The target was a stress-response A/B barrel domain-containing protein from Pseudomonadota.

Target sequence: MAGDKHMWVRVAYWLGKPKDGVEEEFVHGVNTIVIPGLQALPGVLGAEALWPCQSEDNAPDVYGLIHVHFNSAADIDDMLASPERTAFREKIVGVVELFEGRLSHVNYEVAA

Starting minibinder sequence: SRFRRSGGLAAAMAEHALWVMRRFRERGESPSYYLLDLILDVAEEGLDPEERREFLEEAAEILREAIEREEDEERRRKLEEVLAEVERLLRE

Predicted structure:
Amino acid sequence: MAGDKHMWVRVAYWLGKPKDGVEEEFVHGVNTIVIPGLQALPGVLGAEALWPCQSEDNAPDVYGLIHVHFNSAADIDDMLASPERTAFREKIVGVVELFEGRLSHVNYEVAA
Amino acid sequence: SRFRRSGGLAAAMAEHALWVMRRFRERGESPSYYLLDLILDVAEEGLDPEERREFLEEAAEILREAIEREEDEERRRKLEEVLAEVERLLRE
């Protein structure tokens, strides 16, 4: 059906923690630079940061998440190959370098 | 937005940089190397000339305040280097 829409979410996992003394700068930079920058990339339907505030005892050790929404897996590939994404990556290096750890990505298909 | 004429990601970076500057000022802390690099990065973003001048003027003011409070000679020297570059850019 034409209205049977497969949504895709590219999730970035912040594995680690911000460097000492710059936690607020990191979170503010993600919220004010990274998220609006992602929202402007081609094919992106929306983007948001998720910051944990309540975690169960055995929760994975993830500092936070970024969700980026797309219509299709192909749209993710197109965004990743775009000159806009290359330029964006250069602009956010300063924010990413505040984080001690890794930024890992998984692309998810939203199940019906 | 204070950087309305610039817009886009350049404006977002400048707004973030001002927020960071004010946080270090509020805490009475010496600006981090992150902030010093960020100031110079924003200066290269192609902001509207008037908005760029206003950004650099505020950066210079905050750097002068930080230099006055800085007790470590190596840190003070670094702050003075960045201030000198900001002042050079303001003369252009």

All structures and outcomes were computed rather than measured, with each effect judged by comparing predicted interfaces.

W19→F, in the binder's first helix, was predicted to be neutral. Phenylalanine lay against target E24, E25 and H28 just as tryptophan had, suggesting that the smaller aromatic ring could cover this patch. Binder A12 also reached target T32, and binder R23 met target E25, without net benefit. The starting design remained the current lead.

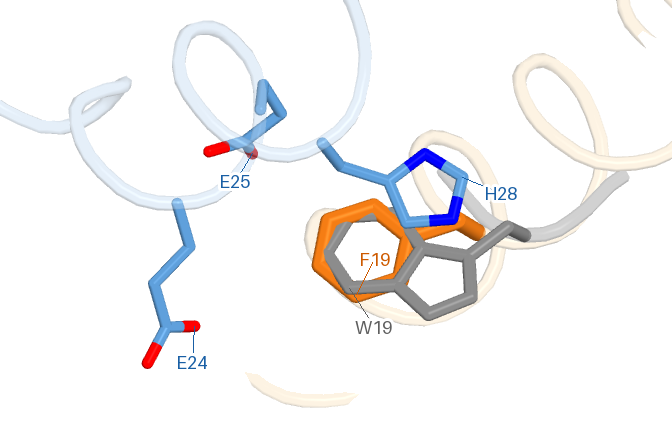
W19→F beside target E24, E25 and H28, with the old side chain in gray, the new one in orange and target residues in blue. Throughout, dashed lines are the polar contacts of just the one model drawn; the text goes by what most predictions agree on, which may be fewer bonds.

With F24→S, also in the first helix, predicted binding was stronger. The phenylalanine had only grazed target E25, and serine made no persistent contact. The contacts did not explain the gain, although a bulky hydrophobic ring may have been of little use next to an acidic side chain. This variant became the current lead.

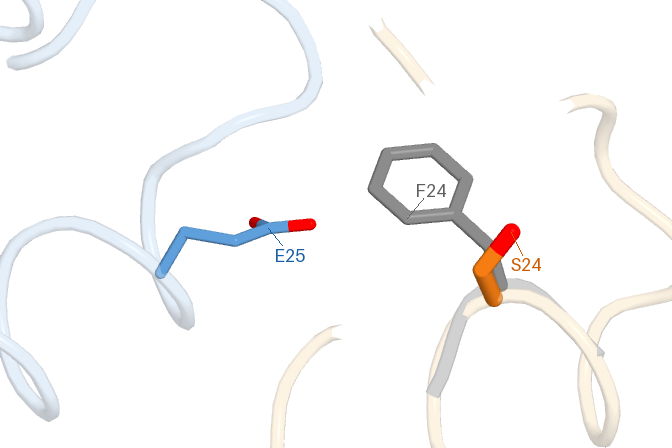
F24→S, shown with target E25.

W19→N was predicted to be strongly deleterious. Tryptophan had rested on target E24, E25 and H28, whereas the asparagine variant could not be placed reliably on the target. A short polar side chain probably offered too little surface to replace the ring. The change was discarded.

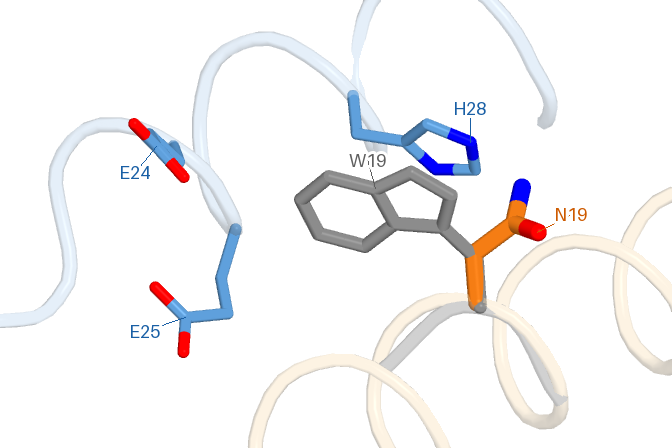
W19→N near target E24, E25 and H28, with the variant superimposed on the earlier design's pose.

L9→I/S24→A came out ahead in the prediction. In the first helix, leucine 9 had touched target K91, and isoleucine kept that contact while adding target I33, a natural partner for a branched hydrophobic side chain. Binder A12 also came to rest on I33. Position 24 had no lasting contact as either serine or alanine, though alanine generally favors a helix. The contributions of the two changes could not be separated, and both passed into the current lead.

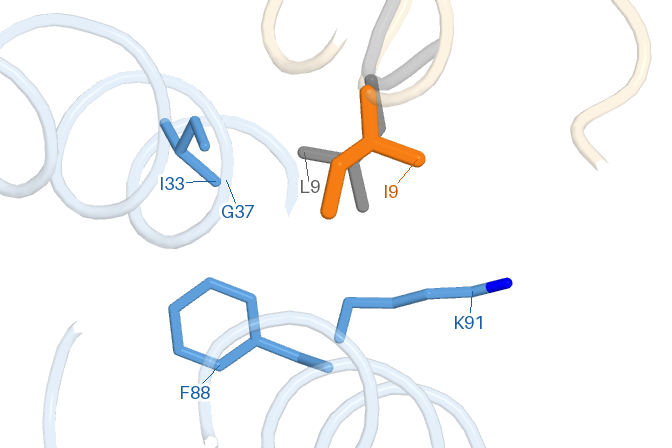
L9→I among target I33, G37, F88 and K91.

M13→I left predicted binding essentially unchanged. Methionine, in the first helix, had contacted target I33, and isoleucine touched both I33 and K91. Either sizeable hydrophobic side chain appeared to serve, and the added contact brought no advantage. M13 was retained.

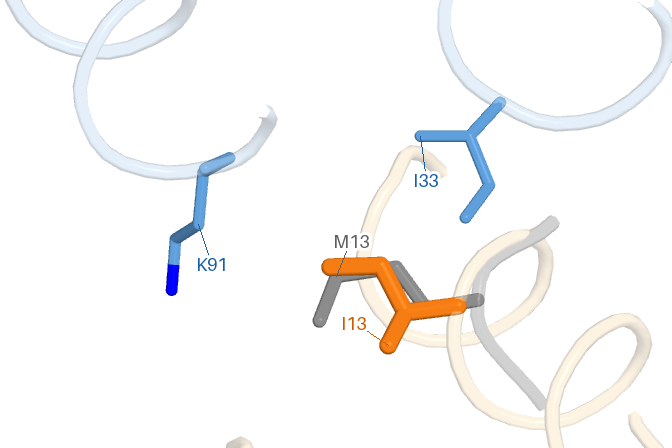
M13→I beside target I33 and K91.

The M13→A variant was expected to be a much weaker binder. No dependable binding mode emerged once the methionine that met target I33 was cut back to a methyl group. Taken with the tolerance of isoleucine, this suggested that position 13 needed enough nonpolar bulk to reach the target. The current lead stood.

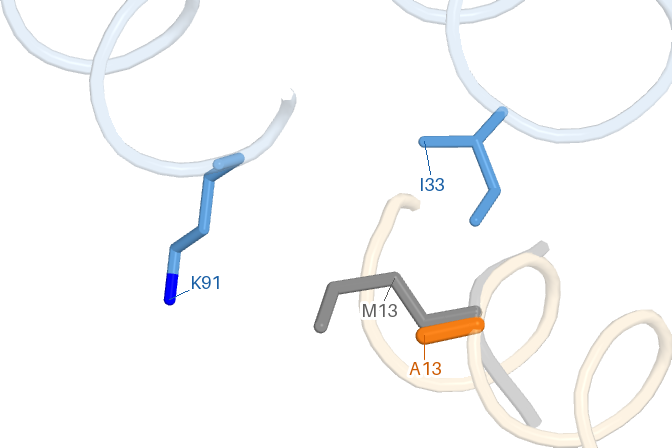
M13→A beside target I33 and K91.

W19→F, repeated on the lead that now carried I9 and A24, came out behind in the prediction. Phenylalanine kept target E24 and H28 but lost E25, and binder I9 lost target I33. Binder R27 gained a hydrogen bond to the backbone of target G21 and a salt bridge with target E25, which apparently did not compensate. Since the same change had been neutral in the starting design, the adequacy of the smaller ring seemed to depend on the rest of the binder. W19 was kept.

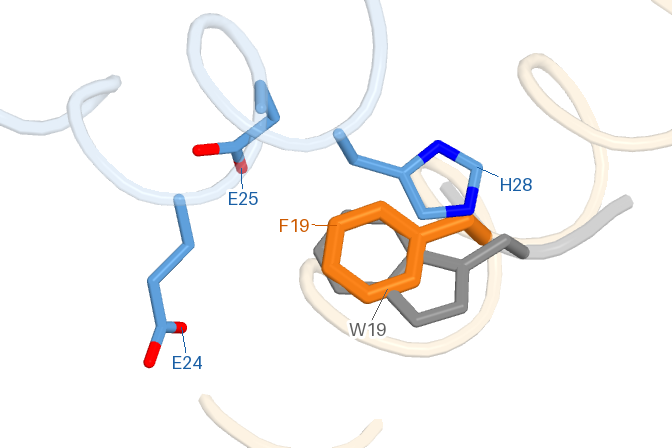
W19→F in the I9/A24 background, with target E24, E25 and H28.

For W19→F/R23→E, predicted binding was far weaker, and the binder's position became uncertain. R23, one helical turn beyond W19, had lain against target E24 and formed salt bridges with E24 and E25. W19→F alone had preserved a defined complex on this lead, so the further loss pointed to R23→E, at least alongside F19. Glutamate would have removed the salt bridges and set a negative charge against an acidic patch. Neither change was adopted.

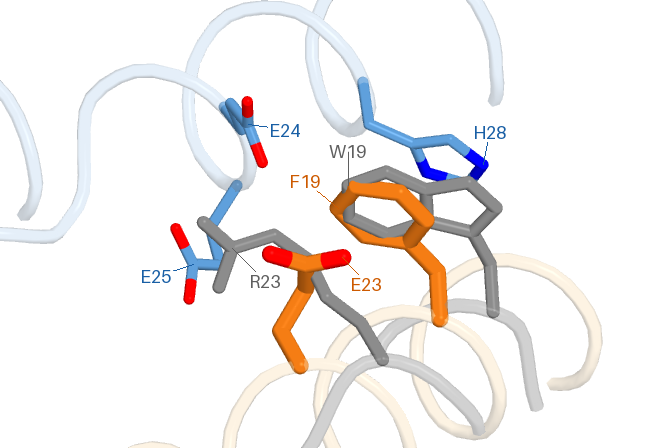
W19→F/R23→E facing target E24, E25 and H28.

W19→H fell far behind in the prediction. Histidine touched target E24 and H28 and formed a hydrogen bond to E24, but lacked tryptophan's contact with E25. Binder H16 additionally met target T32. The new hydrogen bond was apparently a poor exchange for the broad, largely nonpolar face of tryptophan, and the variant was set aside.

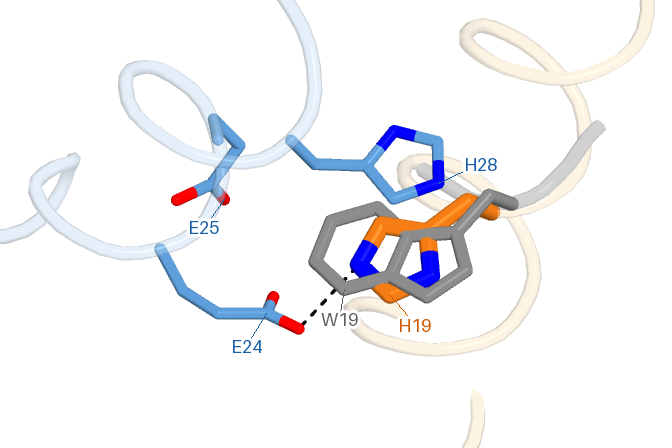
W19→H beside target E24, E25 and H28.

A12→D, in the first helix, was predicted to be beneficial. Aspartate touched target I33, as alanine had, and formed no salt bridge or hydrogen bond of its own with the target. Farther along the helix, binder R27 gained a salt bridge with target E24. The local contacts did not account for the improvement, which may have arisen from a small shift in how the helix sat. D12 was carried into the current lead.

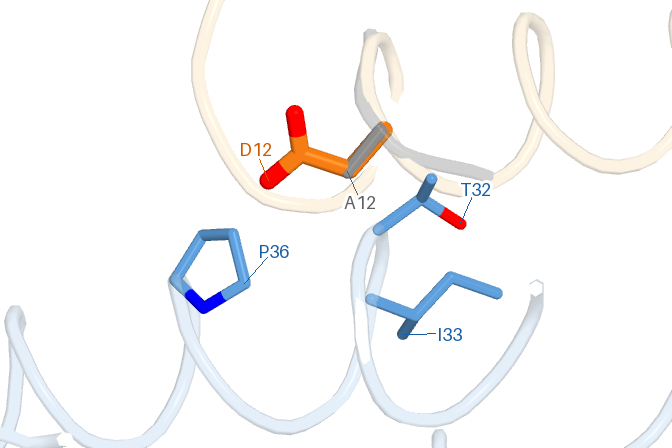
A12→D near target T32, I33 and P36.

Predicted binding was much weaker with W19→S. The contacts of tryptophan with target E24, E25 and H28 gave way to a complex with no well-defined arrangement. As with asparagine, a small polar residue seemed unable to stand in for the large ring, and the change was dropped.

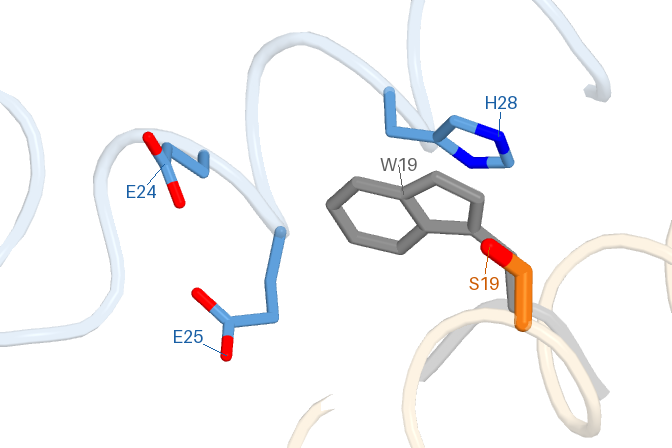
W19→S near target E24, E25 and H28, with the variant overlaid on the earlier design's pose.

D12→A/H16→W was predicted to be highly deleterious and gave no trustworthy placement of the binder. D12 had touched target I33, while H16, in the middle of the first helix, had hydrogen-bonded to target H28 and nestled against H28, G29 and I33. Because D12→A merely restored the previous lead, which had formed a defined complex, H16→W was the likely cause. Tryptophan may have been too large for the close approach to G29, or unable to reproduce the hydrogen bond. The lead kept D12 and H16.

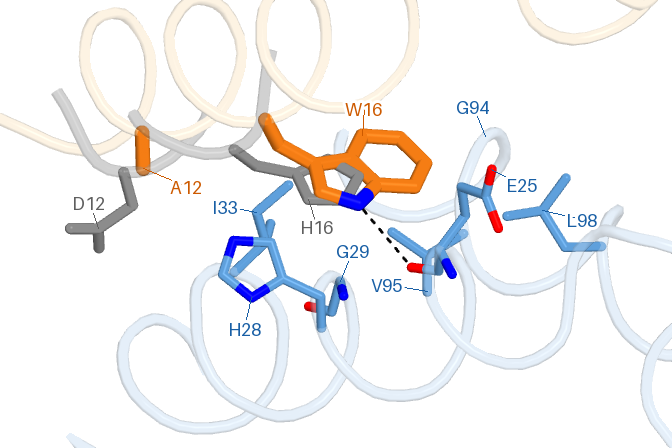
D12→A/H16→W with target E25, H28, G29, I33, G94, V95 and L98.

V20→Q was expected to give a much weaker binder. Valine, in the first helix, had sat against target E25, but the glutamine variant found no reliable fit. Although glutamate is charged, its side chain has a nonpolar stem, which a compact hydrophobic residue may have suited better than a longer polar one. V20 stayed.

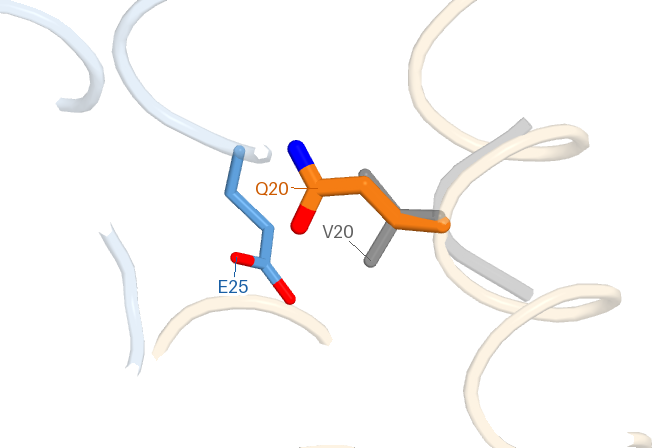
V20→Q near target E25, with the variant superimposed on the earlier design's pose.

M13→Y/R27→I came out far behind in the prediction, with the binding mode unresolved. In this lead, M13 had contacted target I33 and K91, and R27, late in the first helix, had formed a salt bridge with target E24. Tyrosine could have crowded the first site, and isoleucine could not supply the charge at the second. Neither change was tested alone, so the loss could not be assigned, and both were rejected.

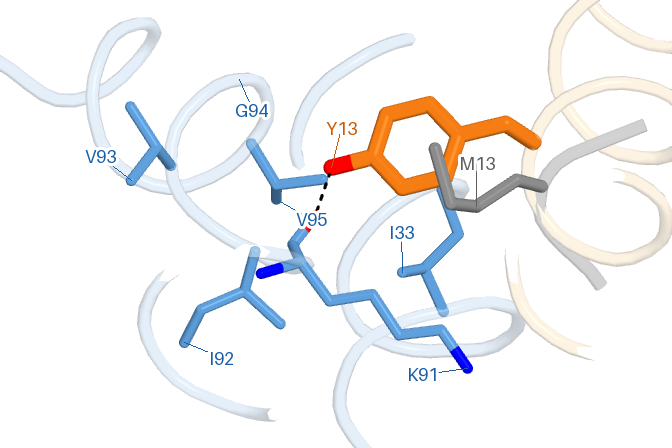
M13→Y with target I33, K91, I92, V93, G94 and V95.

H16→S made predicted binding far weaker and left the binder without a clear position on the target. Serine was probably too short to preserve histidine's hydrogen bond to target H28 or its fit against H28, G29 and I33. With both a smaller and a larger residue faring poorly, position 16 appeared to depend on histidine's particular size and polarity. The current lead was unchanged.

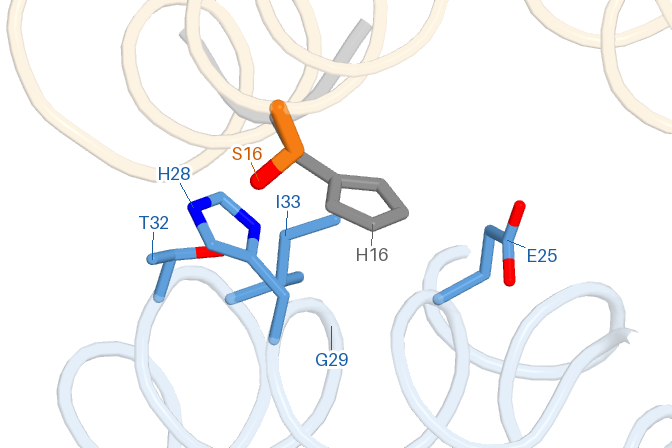
H16→S near target E25, H28, G29, T32 and I33, with the variant overlaid on the earlier design's pose.

The I9→V variant was expected to bind much more weakly. Isoleucine had touched target I33, F88 and K91 in this lead, whereas valine retained only K91. Shortening the side chain by a single carbon apparently put the hydrophobic I33 and F88 out of reach. I9 was retained.

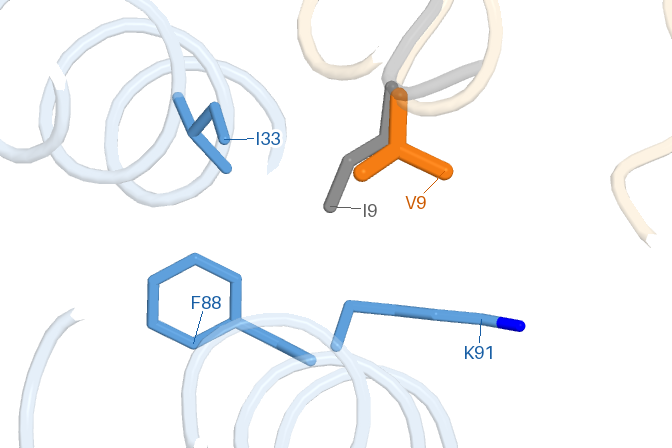
I9→V beside target I33, F88 and K91.

V20→H was predicted to be strongly deleterious. Valine's contact with target E25 was replaced by an interface that could not be modelled with confidence. Like glutamine, histidine was larger and more polar than valine, and either property could have been responsible. The change was not kept.

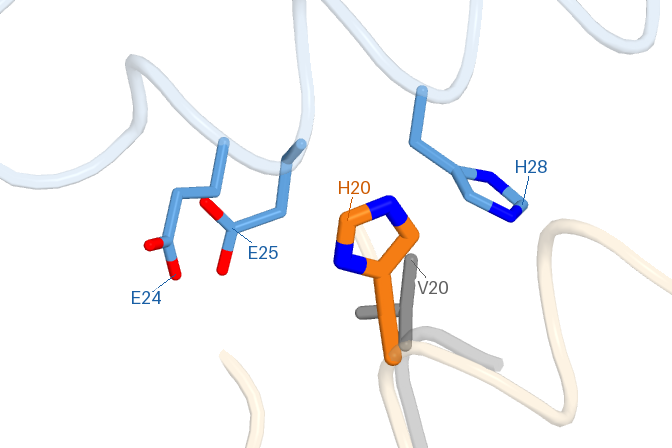
V20→H near target E24, E25 and H28, with the variant superimposed on the earlier design's pose.

The best design overall was therefore the lead established by A12→D. It differed from the start by L9→I/A12→D/F24→A, had a confidently modelled interface and was expected to be a much stronger binder.

Final sequence: SRFRRSGGIAADMAEHALWVMRRARERGESPSYYLLDLILDVAEEGLDPEERREFLEEAAEILREAIEREEDEERRRKLEEVLAEVERLLRE

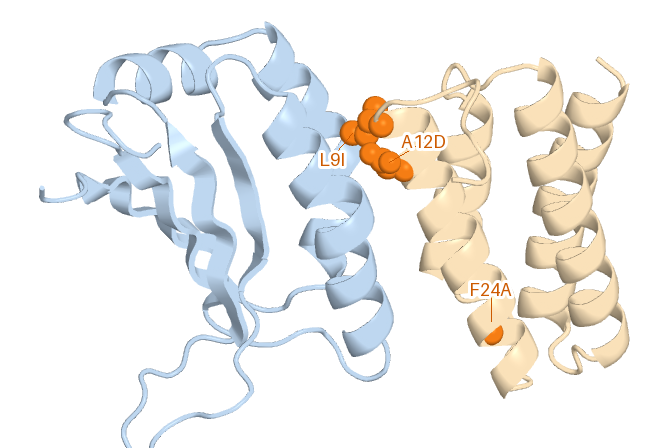
The whole final complex, with the target in pale blue, the binder in pale orange and the side chains that differ from the start as orange spheres.

Overall, the predictions favored a binder whose first helix carried most of the interface, running from a largely hydrophobic patch on the target to an acidic one. At target I33, F88 and K91, they favored isoleucine at binder position 9 and a sizeable aliphatic side chain, methionine or isoleucine, at 13. Aspartate was preferred to alanine at 12, for unclear reasons. In the middle, histidine at 16 fitted against target G29 and I33 and hydrogen-bonded to H28. At target E24 and E25, the predictions favored tryptophan at 19, compact valine at 20 and positively charged arginine at 23, with phenylalanine a background-dependent substitute at 19. Position 24 needed no target contact and did well with a small residue. Binder R27 paired with target E24, Y34 in the second helix lay on target G94 and L98, and E45 in a loop formed a salt bridge with target K91, but none of these was tested individually. The changes to avoid, according to the predictions, were shortening the side chains at 9 or 13, putting serine or tryptophan at 16, using smaller polar residues at 19 or larger polar ones at 20, and placing a negative charge at 23 opposite the target's glutamates.